# Fitting a minibinder to the helices and sheet of Spt5

A tyrosine sits on a helix of our target, between an acidic patch and the edge of a β-sheet. The target is the transcription elongation factor Spt5 from the TACK group of archaea, possibly a single domain of it, and our binder is a 72-residue miniprotein. Every structure and outcome you will meet is computed by prediction, with nothing measured in an assay.

Here is the target: MESQFFVVRTTGGQEENVAEFIYKNAIFNKKEIYSILHVPSQKGYLVIEAKNGQDVREAIAGVKHVKELVPGLLKLGDFDKLLIKKPAIAEFTIGEVVDIVMGPFKGMKAKITKIDLTKMEVTVMLLDAPYPLTLTVDASYLKPSKKG

And here is the starting binder: QPPRKRSIFYIVLRRYRRERRREGIDVRFVIERVEEEAGPYYRLLGYEEGELFATNYFFSKEAAEEELEELQ

Co-folded model of the target and the binder:
């Protein structure tokens, strides 16, 4: 029988605690969970390798901070997307709204107006300022806006 | 005794290490044993340039060691 891979969504920052609780549940309830993977760059997710989905559902039952068992199976080919940490600048596009996470404008939103892949810099226009203000910062100062 | 299914996560981790090494980035894996009231469990820790990028939990020493061997 082949291993199956399941994605469990958790509260962000609780992934290691959830993995430990799943371990405890699997031991107490004698469920056959083969392994659990946590990828720190993928906040709020764990991958569980198991024989079947029923064992996973039972192993996560009642575990605090588990939000859902994501429908469907993860295929090995999809793991590359989880592990590859793309450079932040490669994921940005002109016109995208981003959050500023470093510097004197931390906490503000901005719109990308220029991307310089040679210098690894991004030019943005502040959306929260009373006047048009543009700045050029290292891509690490920016994160994609999470609110949809 | 029932057959024990070996974890196959190493396939993805090995491919990842190969690609990072082509970029000149070293990837290392080590095993950590964690003591718990329910018994020990094992973490296979993946680092690149000193930064943790993956933690793989195993419930037996043998499973963790087999995974690590496939990654060497």
């Amino acid at each position: 029988m082949e291993s199956q891979f399941f994605v469990v969504r958790t509260t962000g920052g609780q992934e290691e605690n959830v993995a430990e609780f799943i371990y405890k549940n699997a031991i107490f309830n004698k469920k056959e969970i083969y392994s659990i993977l946590h990828v720190p760059s993928q906040k709020g997710y764990l991958v569980i390798e198991a024989k079947n989905g029923q064992d996973v559902r039972e192993a996560i039952a009642g575990v605090k901070h588990v939000k859902e068992l994501v429908p469907g199976l993860l295929k090995l080919g999809d793991f590359d997307k989880l592990l590859i940490k793309k450079p932040a600048i490669a994921e940005f596009t002109i016109g995208e709204v981003v959050d500023i996470v470093m510097g004197p404008f931390k906490g503000m939103k901005a719109k990308i107006t220029k991307i310089d892949l040679t210098k690894m810099e991004v030019t943005v226009m502040l959306l929260d300022a009373p006047y048009p203000l543009t700045l050029t910062v290292d891509a690490s100062y920016l994160k994609p806006s999470k609110k949809g | 005794q029932p057959p024990r299914k070996r974890s196959i996560f190493y396939i993805v981790l090995r491919r990842y290490r190969r690609e990072r090494r082509r970029e000149g980035i070293d990837v290392r894996f080590v095993i950590e044993r964690v003591e718990e009231e329910a018994g020990p469990y094992y973490r296979l820790l993946g680092y690149e340039e000193g930064e943790l990028f993956a933690t793989n939990y195993f419930f037996s020493k043998e499973a963790a060691e087999e995974e690590l061997e496939e990654l060497q």

The tyrosine is Y23. The binder's third strand pairs with the target's strand at I36 and H38, while its first helix lies across F5, L37, F79 and L83. Residues named like these are the target's; I'll give binder residues by position. Each step is compared with the parent, the best design so far.

## The paired strands and their surroundings

We begin with R to Y at position 4, in a loop with no lasting target contact, and N to L at position 56, where asparagine rests on L37 and hydrogen-bonds to the backbone of I36. As a result of these replacements, predicted affinity increases, and this becomes the parent. Position 4 still makes no steady contact. Leucine gives up the hydrogen bond but stays on L37, plausibly a better match for that greasy side chain, though we can't separate the two changes.

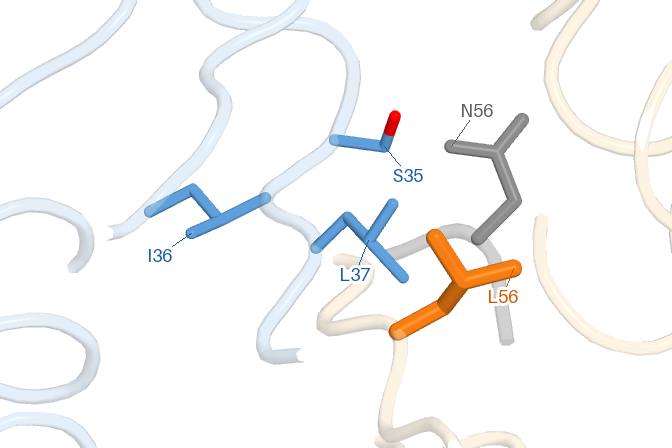
N to L at position 56 near S35, I36 and L37, with the old side chain gray, the new one orange and target residues blue. Dashes in these pictures mark polar contacts in a single prediction; the text follows the consensus of the predictions, so the two can differ.

Next comes Y to F at position 10, in the first helix, where tyrosine has no regular partner on the target. This is predicted to leave the binder binding more tightly, so we keep it. Phenylalanine has no partner either, but the backbone at position 39 gains a hydrogen bond to Y23 and position 59 reaches Y34, while the helix sheds some contacts. The benefit seems indirect, perhaps a change in how the binder sits.

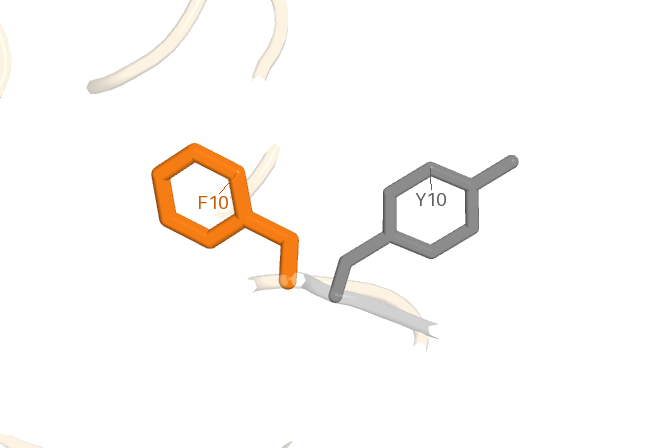
Y to F at position 10, with no target residue close enough to draw.

Now try T to W at position 55, whose backbone pairs with H38. With this replacement, the binder is expected to bind far less avidly, and the parent stays. The pairing survives, and tryptophan even adds packing on E16 and H38. I infer that the large ring suits this polar spot poorly, despite touching more of it.

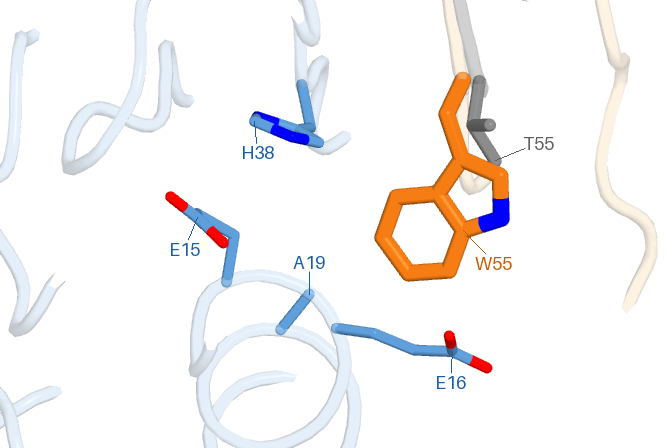
T to W at position 55, near E15, E16, A19 and H38.

## The first helix and the flanking loops

Take Y to E at position 4, which has no steady contact, with R to S at position 15, where arginine forms a salt bridge with D80. If these replacements are made, modelled binding is comparable, so the parent stands. Neither new residue engages the target. The bridge appears dispensable, as ion pairs exposed to water often are.

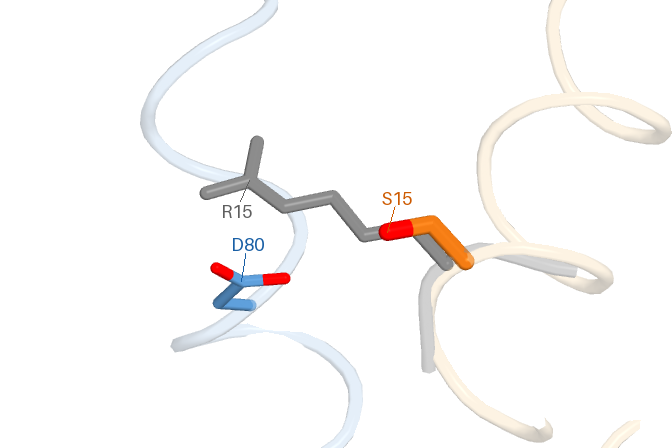
R to S at position 15, beside D80.

This step combines S to M at position 7, F to V at position 53 and F to E at position 59. Serine hydrogen-bonds to S35 and E49, position 53 leans on L83, and position 59 lies against Y23, I33 and Y34. When introduced into this binder, the trio is predicted to impair binding severely, and we drop it. Methionine trades the hydrogen bonds for contact with Y34, and valine only grazes H38, V39 and P40. Glutamate gains a backbone hydrogen bond to Y23 but brings charge against that ring and I27. Any of these could be costly.

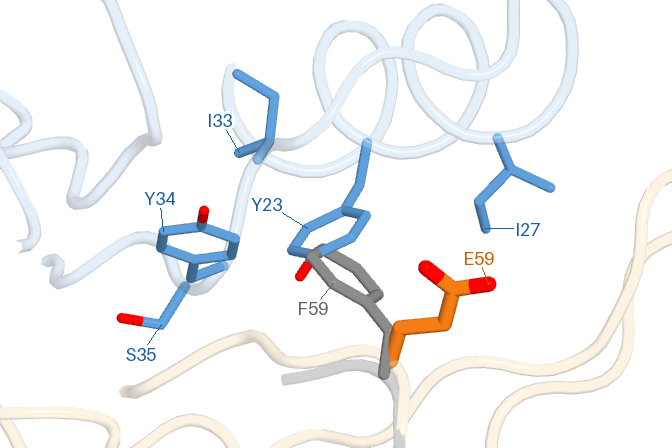
F to E at position 59, among Y23, I27, I33, Y34 and S35.

Consider I to P at position 8, which touches F5 and L76 and gives E49 a backbone hydrogen bond, with R to Q at position 15, the partner of D80. With these replacements, computed affinity holds, and we keep the parent. Proline preserves the packing but has no amide hydrogen for E49; the salt bridge and position 7's bond to S35 also go. Proline is often tolerated at the start of a helix, which may apply here.

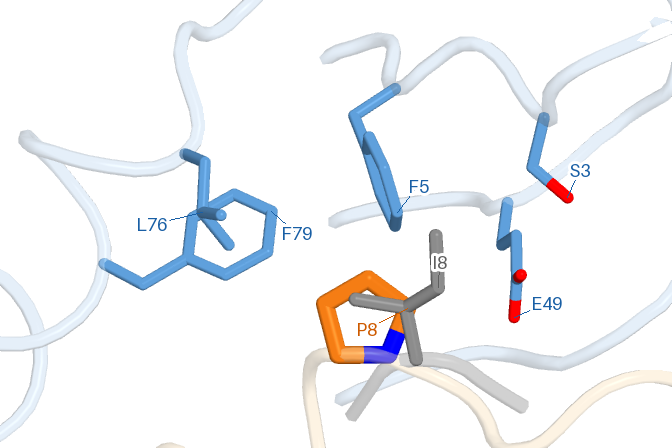
I to P at position 8, near S3, F5, E49, L76 and F79.

Now we make F to L at position 9, V to E at position 12 and V to R at position 34. Phenylalanine nestles among F5, L37, V47 and F79, position 12 touches F79, and position 34, in the first strand, has no steady contact. These are expected to leave the binder binding more tightly, and all are carried forward. Leucine keeps most of the packing, and its backbone bonds to E49. Glutamate lies on L76 and F79, despite the like charge of D80 nearby, and arginine forms a salt bridge with E20. A better fit or the new bridge could explain the gain; neither is isolated.

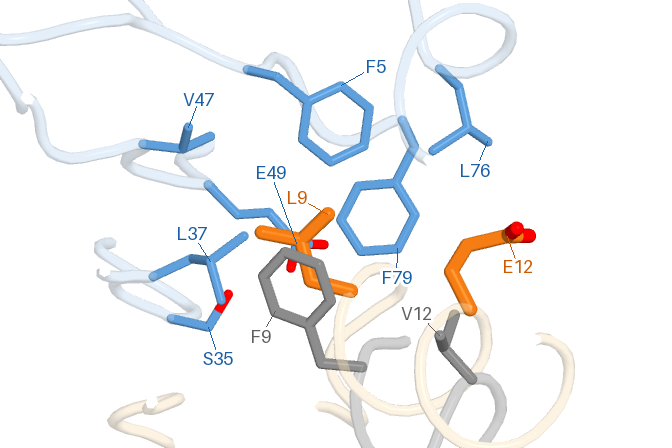
F to L at position 9 and V to E at position 12, with F5, L37, V47, E49, L76 and F79.

## Around Y23 and the charged rim

In the second strand, we try Y to E at position 41, which rests on Y23. The binder is predicted to bind just as before, so the parent is unchanged. Glutamate still touches Y23, while positions 57 to 59 gain contacts and position 38 loses some. A ring seems unnecessary at position 41.

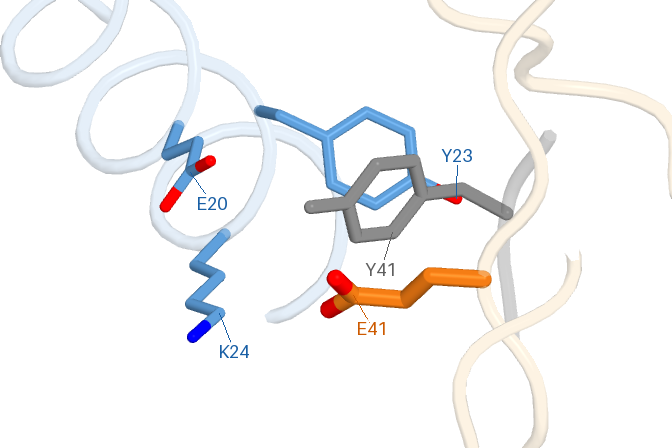
Y to E at position 41, near E20, Y23 and K24.

Next are E to K at position 12, on L76 and F79 near D80; Y to R at position 16, on L83; and R to A at position 34, the partner of E20. If these are made, binding is expected to be poorer, and we set them aside. Lysine bridges to D80 as position 15 lets go, and arginine stays on L83 and bonds to its backbone. Alanine loses E20, although position 43 picks it up. Losing the arginine at 34 may matter, but with partners trading places the cause is unclear.

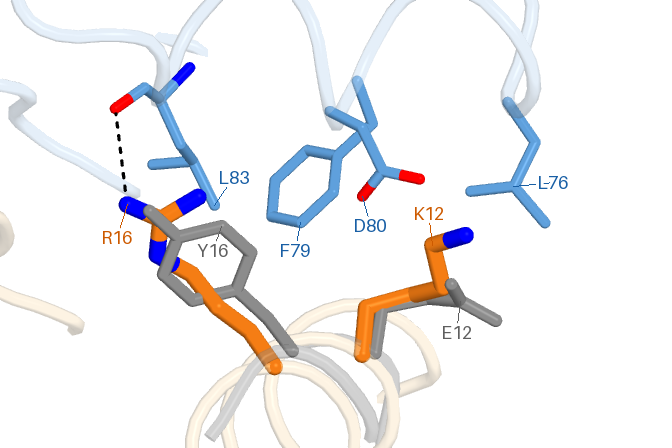
E to K at position 12 and Y to R at position 16, facing L76, F79, D80 and L83.

Then we have Y to V at position 57, which covers A19 and I36 and pairs with the I36 backbone, and F to L at position 59, against Y23, I33 and Y34. Together, they are predicted to impair binding greatly, so neither is kept. The pairing remains, but valine packs on Y23 instead. Leucine moves to Y23 and I27, with a backbone hydrogen bond to Y23. Smaller side chains presumably leave the surface between the target's helix and strand poorly covered.

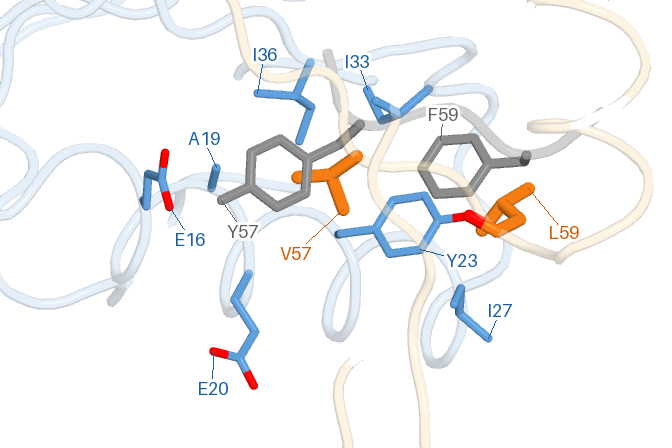
Y to V at position 57 and F to L at position 59, with A19, Y23, I27, I33 and I36.

Now take E to R at position 23, a helix residue without steady contact, and F to Y at position 59, again starting on Y23, I33 and Y34. As a result, predicted affinity holds, and the parent remains. Arginine finds no partner. Tyrosine loses I33 but keeps Y23 and Y34, adding a backbone hydrogen bond to Y23. That fits the idea that an aromatic ring is what counts here.

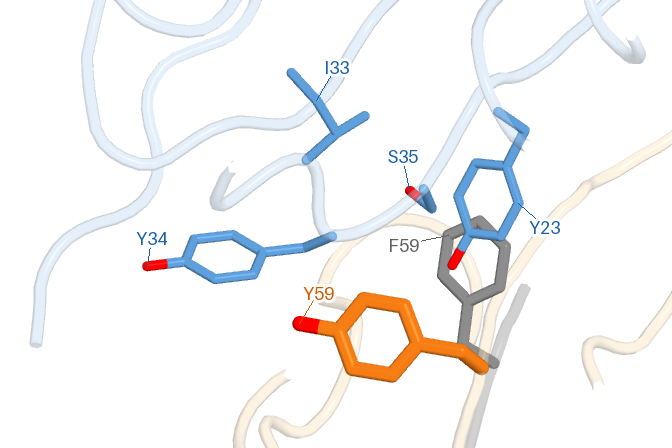
F to Y at position 59, beside Y23, I33, Y34 and S35.

We turn to A to N at position 38, a loop residue touching K24, I27 and F28, and A to E at position 63, in the second helix without steady contact. The pair is predicted to leave the binder binding more tightly, and this becomes the parent. Neither new side chain holds on to the target. Yet position 55 gains a hydrogen bond to E16, position 57 reaches E20, and position 59 reaches A26. Perhaps freeing the loop lets the strand settle, but that is only an inference.

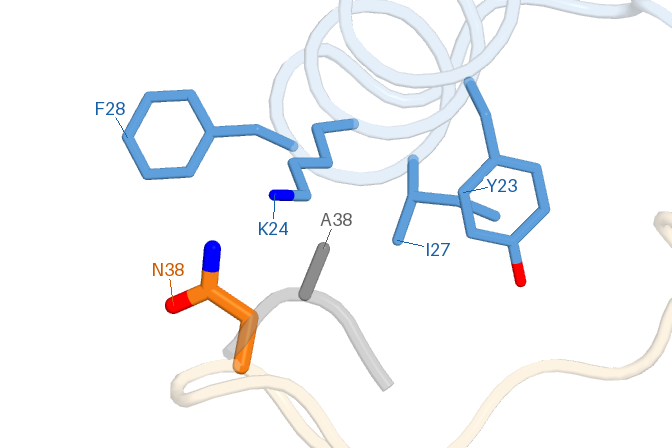
A to N at position 38, near Y23, K24, I27 and F28.

## The face of the target's sheet

Here is S to N at position 7, the serine that hydrogen-bonds to S35 and E49. With this replacement, the binder is predicted to bind less avidly, so serine stays. Asparagine merely brushes Y34, S35 and E49, and positions 55 and 59 lose contacts too. Polarity alone seems insufficient; the short hydroxyl probably has the right reach.

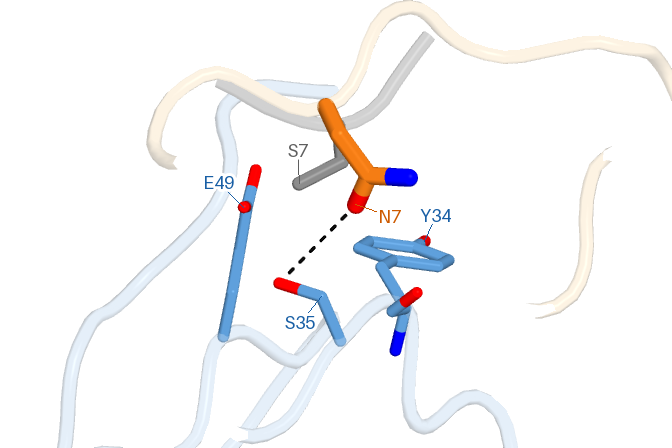
S to N at position 7, beside Y34, S35 and E49.

Next, L to K at position 9, packed among F5, L37, E49 and F79, comes with R to Y at position 43, which now bridges to E16. If these are made, binding is expected to be much poorer, and we discard them. The prediction can't place the binder reliably, so there are no new contacts to trust. Burying a charge in a greasy pocket is a plausible cause, as is removing the bridge.

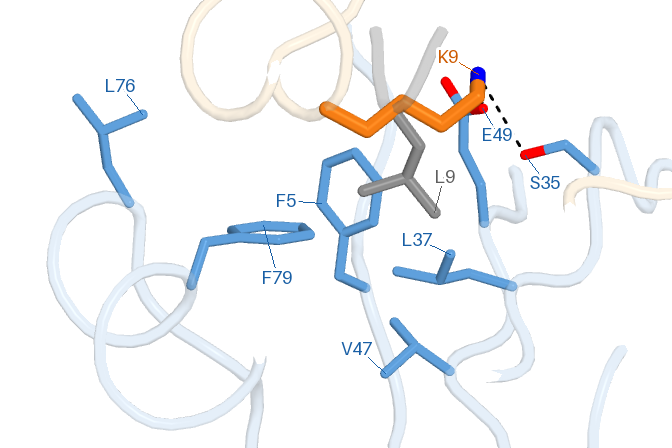
L to K at position 9, with F5, L37, V47, E49 and F79.

From the same pocket we try L to F at position 9, with L to Q at position 56, where leucine lies on S35 and L37. In this binder, the pair is predicted to impair binding sharply, and the parent stands. Phenylalanine packs widely, reaching S35 and V47 as well, while glutamine hardly meets the strand. Since earlier parents accommodate phenylalanine, I suspect the lost packing at 56, though both may contribute.

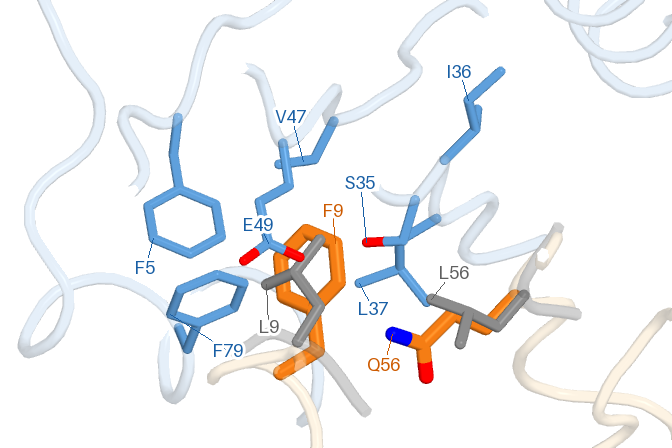
L to F at position 9 and L to Q at position 56, around F5, S35, I36, L37, V47 and F79.

Those same leucines, in the pocket and on S35 and L37, now undergo L to I at position 9 and L to H at position 56. As a result, predicted affinity decreases, and we keep the leucines. Both newcomers retain the old partners, but position 59 loses A26, S35 and I36. Subtle differences in shape may shift the binder; the local contacts don't explain the loss.

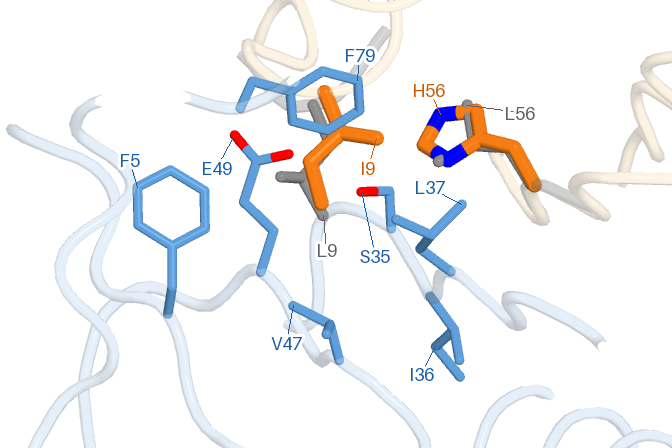
L to I at position 9 and L to H at position 56, around F5, S35, L37, E49 and F79.

## What this target asks of a binder

The best design is the parent we reach with N at position 38 and E at position 63: QPPYKRSILFIELRRYRRERRREGIDVRFVIERREEENGPYYRLLGYEEGELFATLYFFSKEEAEEELEELQ

It also carries Y at 4, L at 9, F at 10, E at 12, R at 34 and L at 56. It is predicted to bind far better than the start, with a confidently modelled interface.

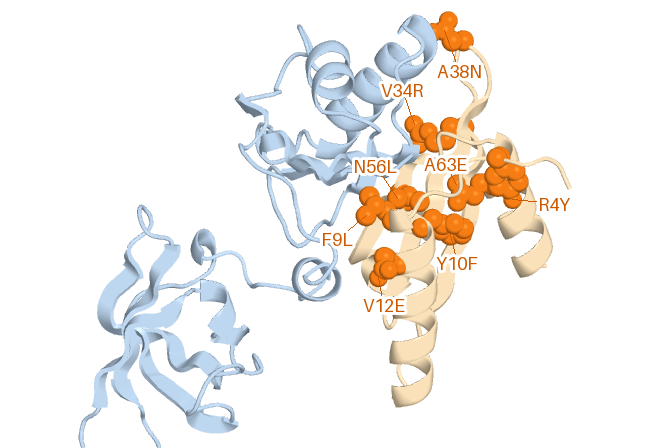
The final complex, with the target pale blue, the binder pale orange and side chains that differ from the start as orange spheres.

The predictions favor a strand paired with I36 and H38, carrying a compact threonine at 55, leucine at 56 over L37, and aromatic rings at 57 and 59 between the Y23 helix and the sheet. They favor serine at 7 for S35 and E49, leucine at 9 among F5, L37 and F79, and arginines at 34 and 43 facing E20 and E16. Much of this rests on combined replacements. Positions 4, 8, 15 and 41 look more forgiving, and positions without direct contact, such as 10, can still matter.

The predictions argue against tryptophan at 55 and longer side chains at 7 and, less conclusively, against charge at 9, polar residues at 56, and giving up the rings at 57 and 59.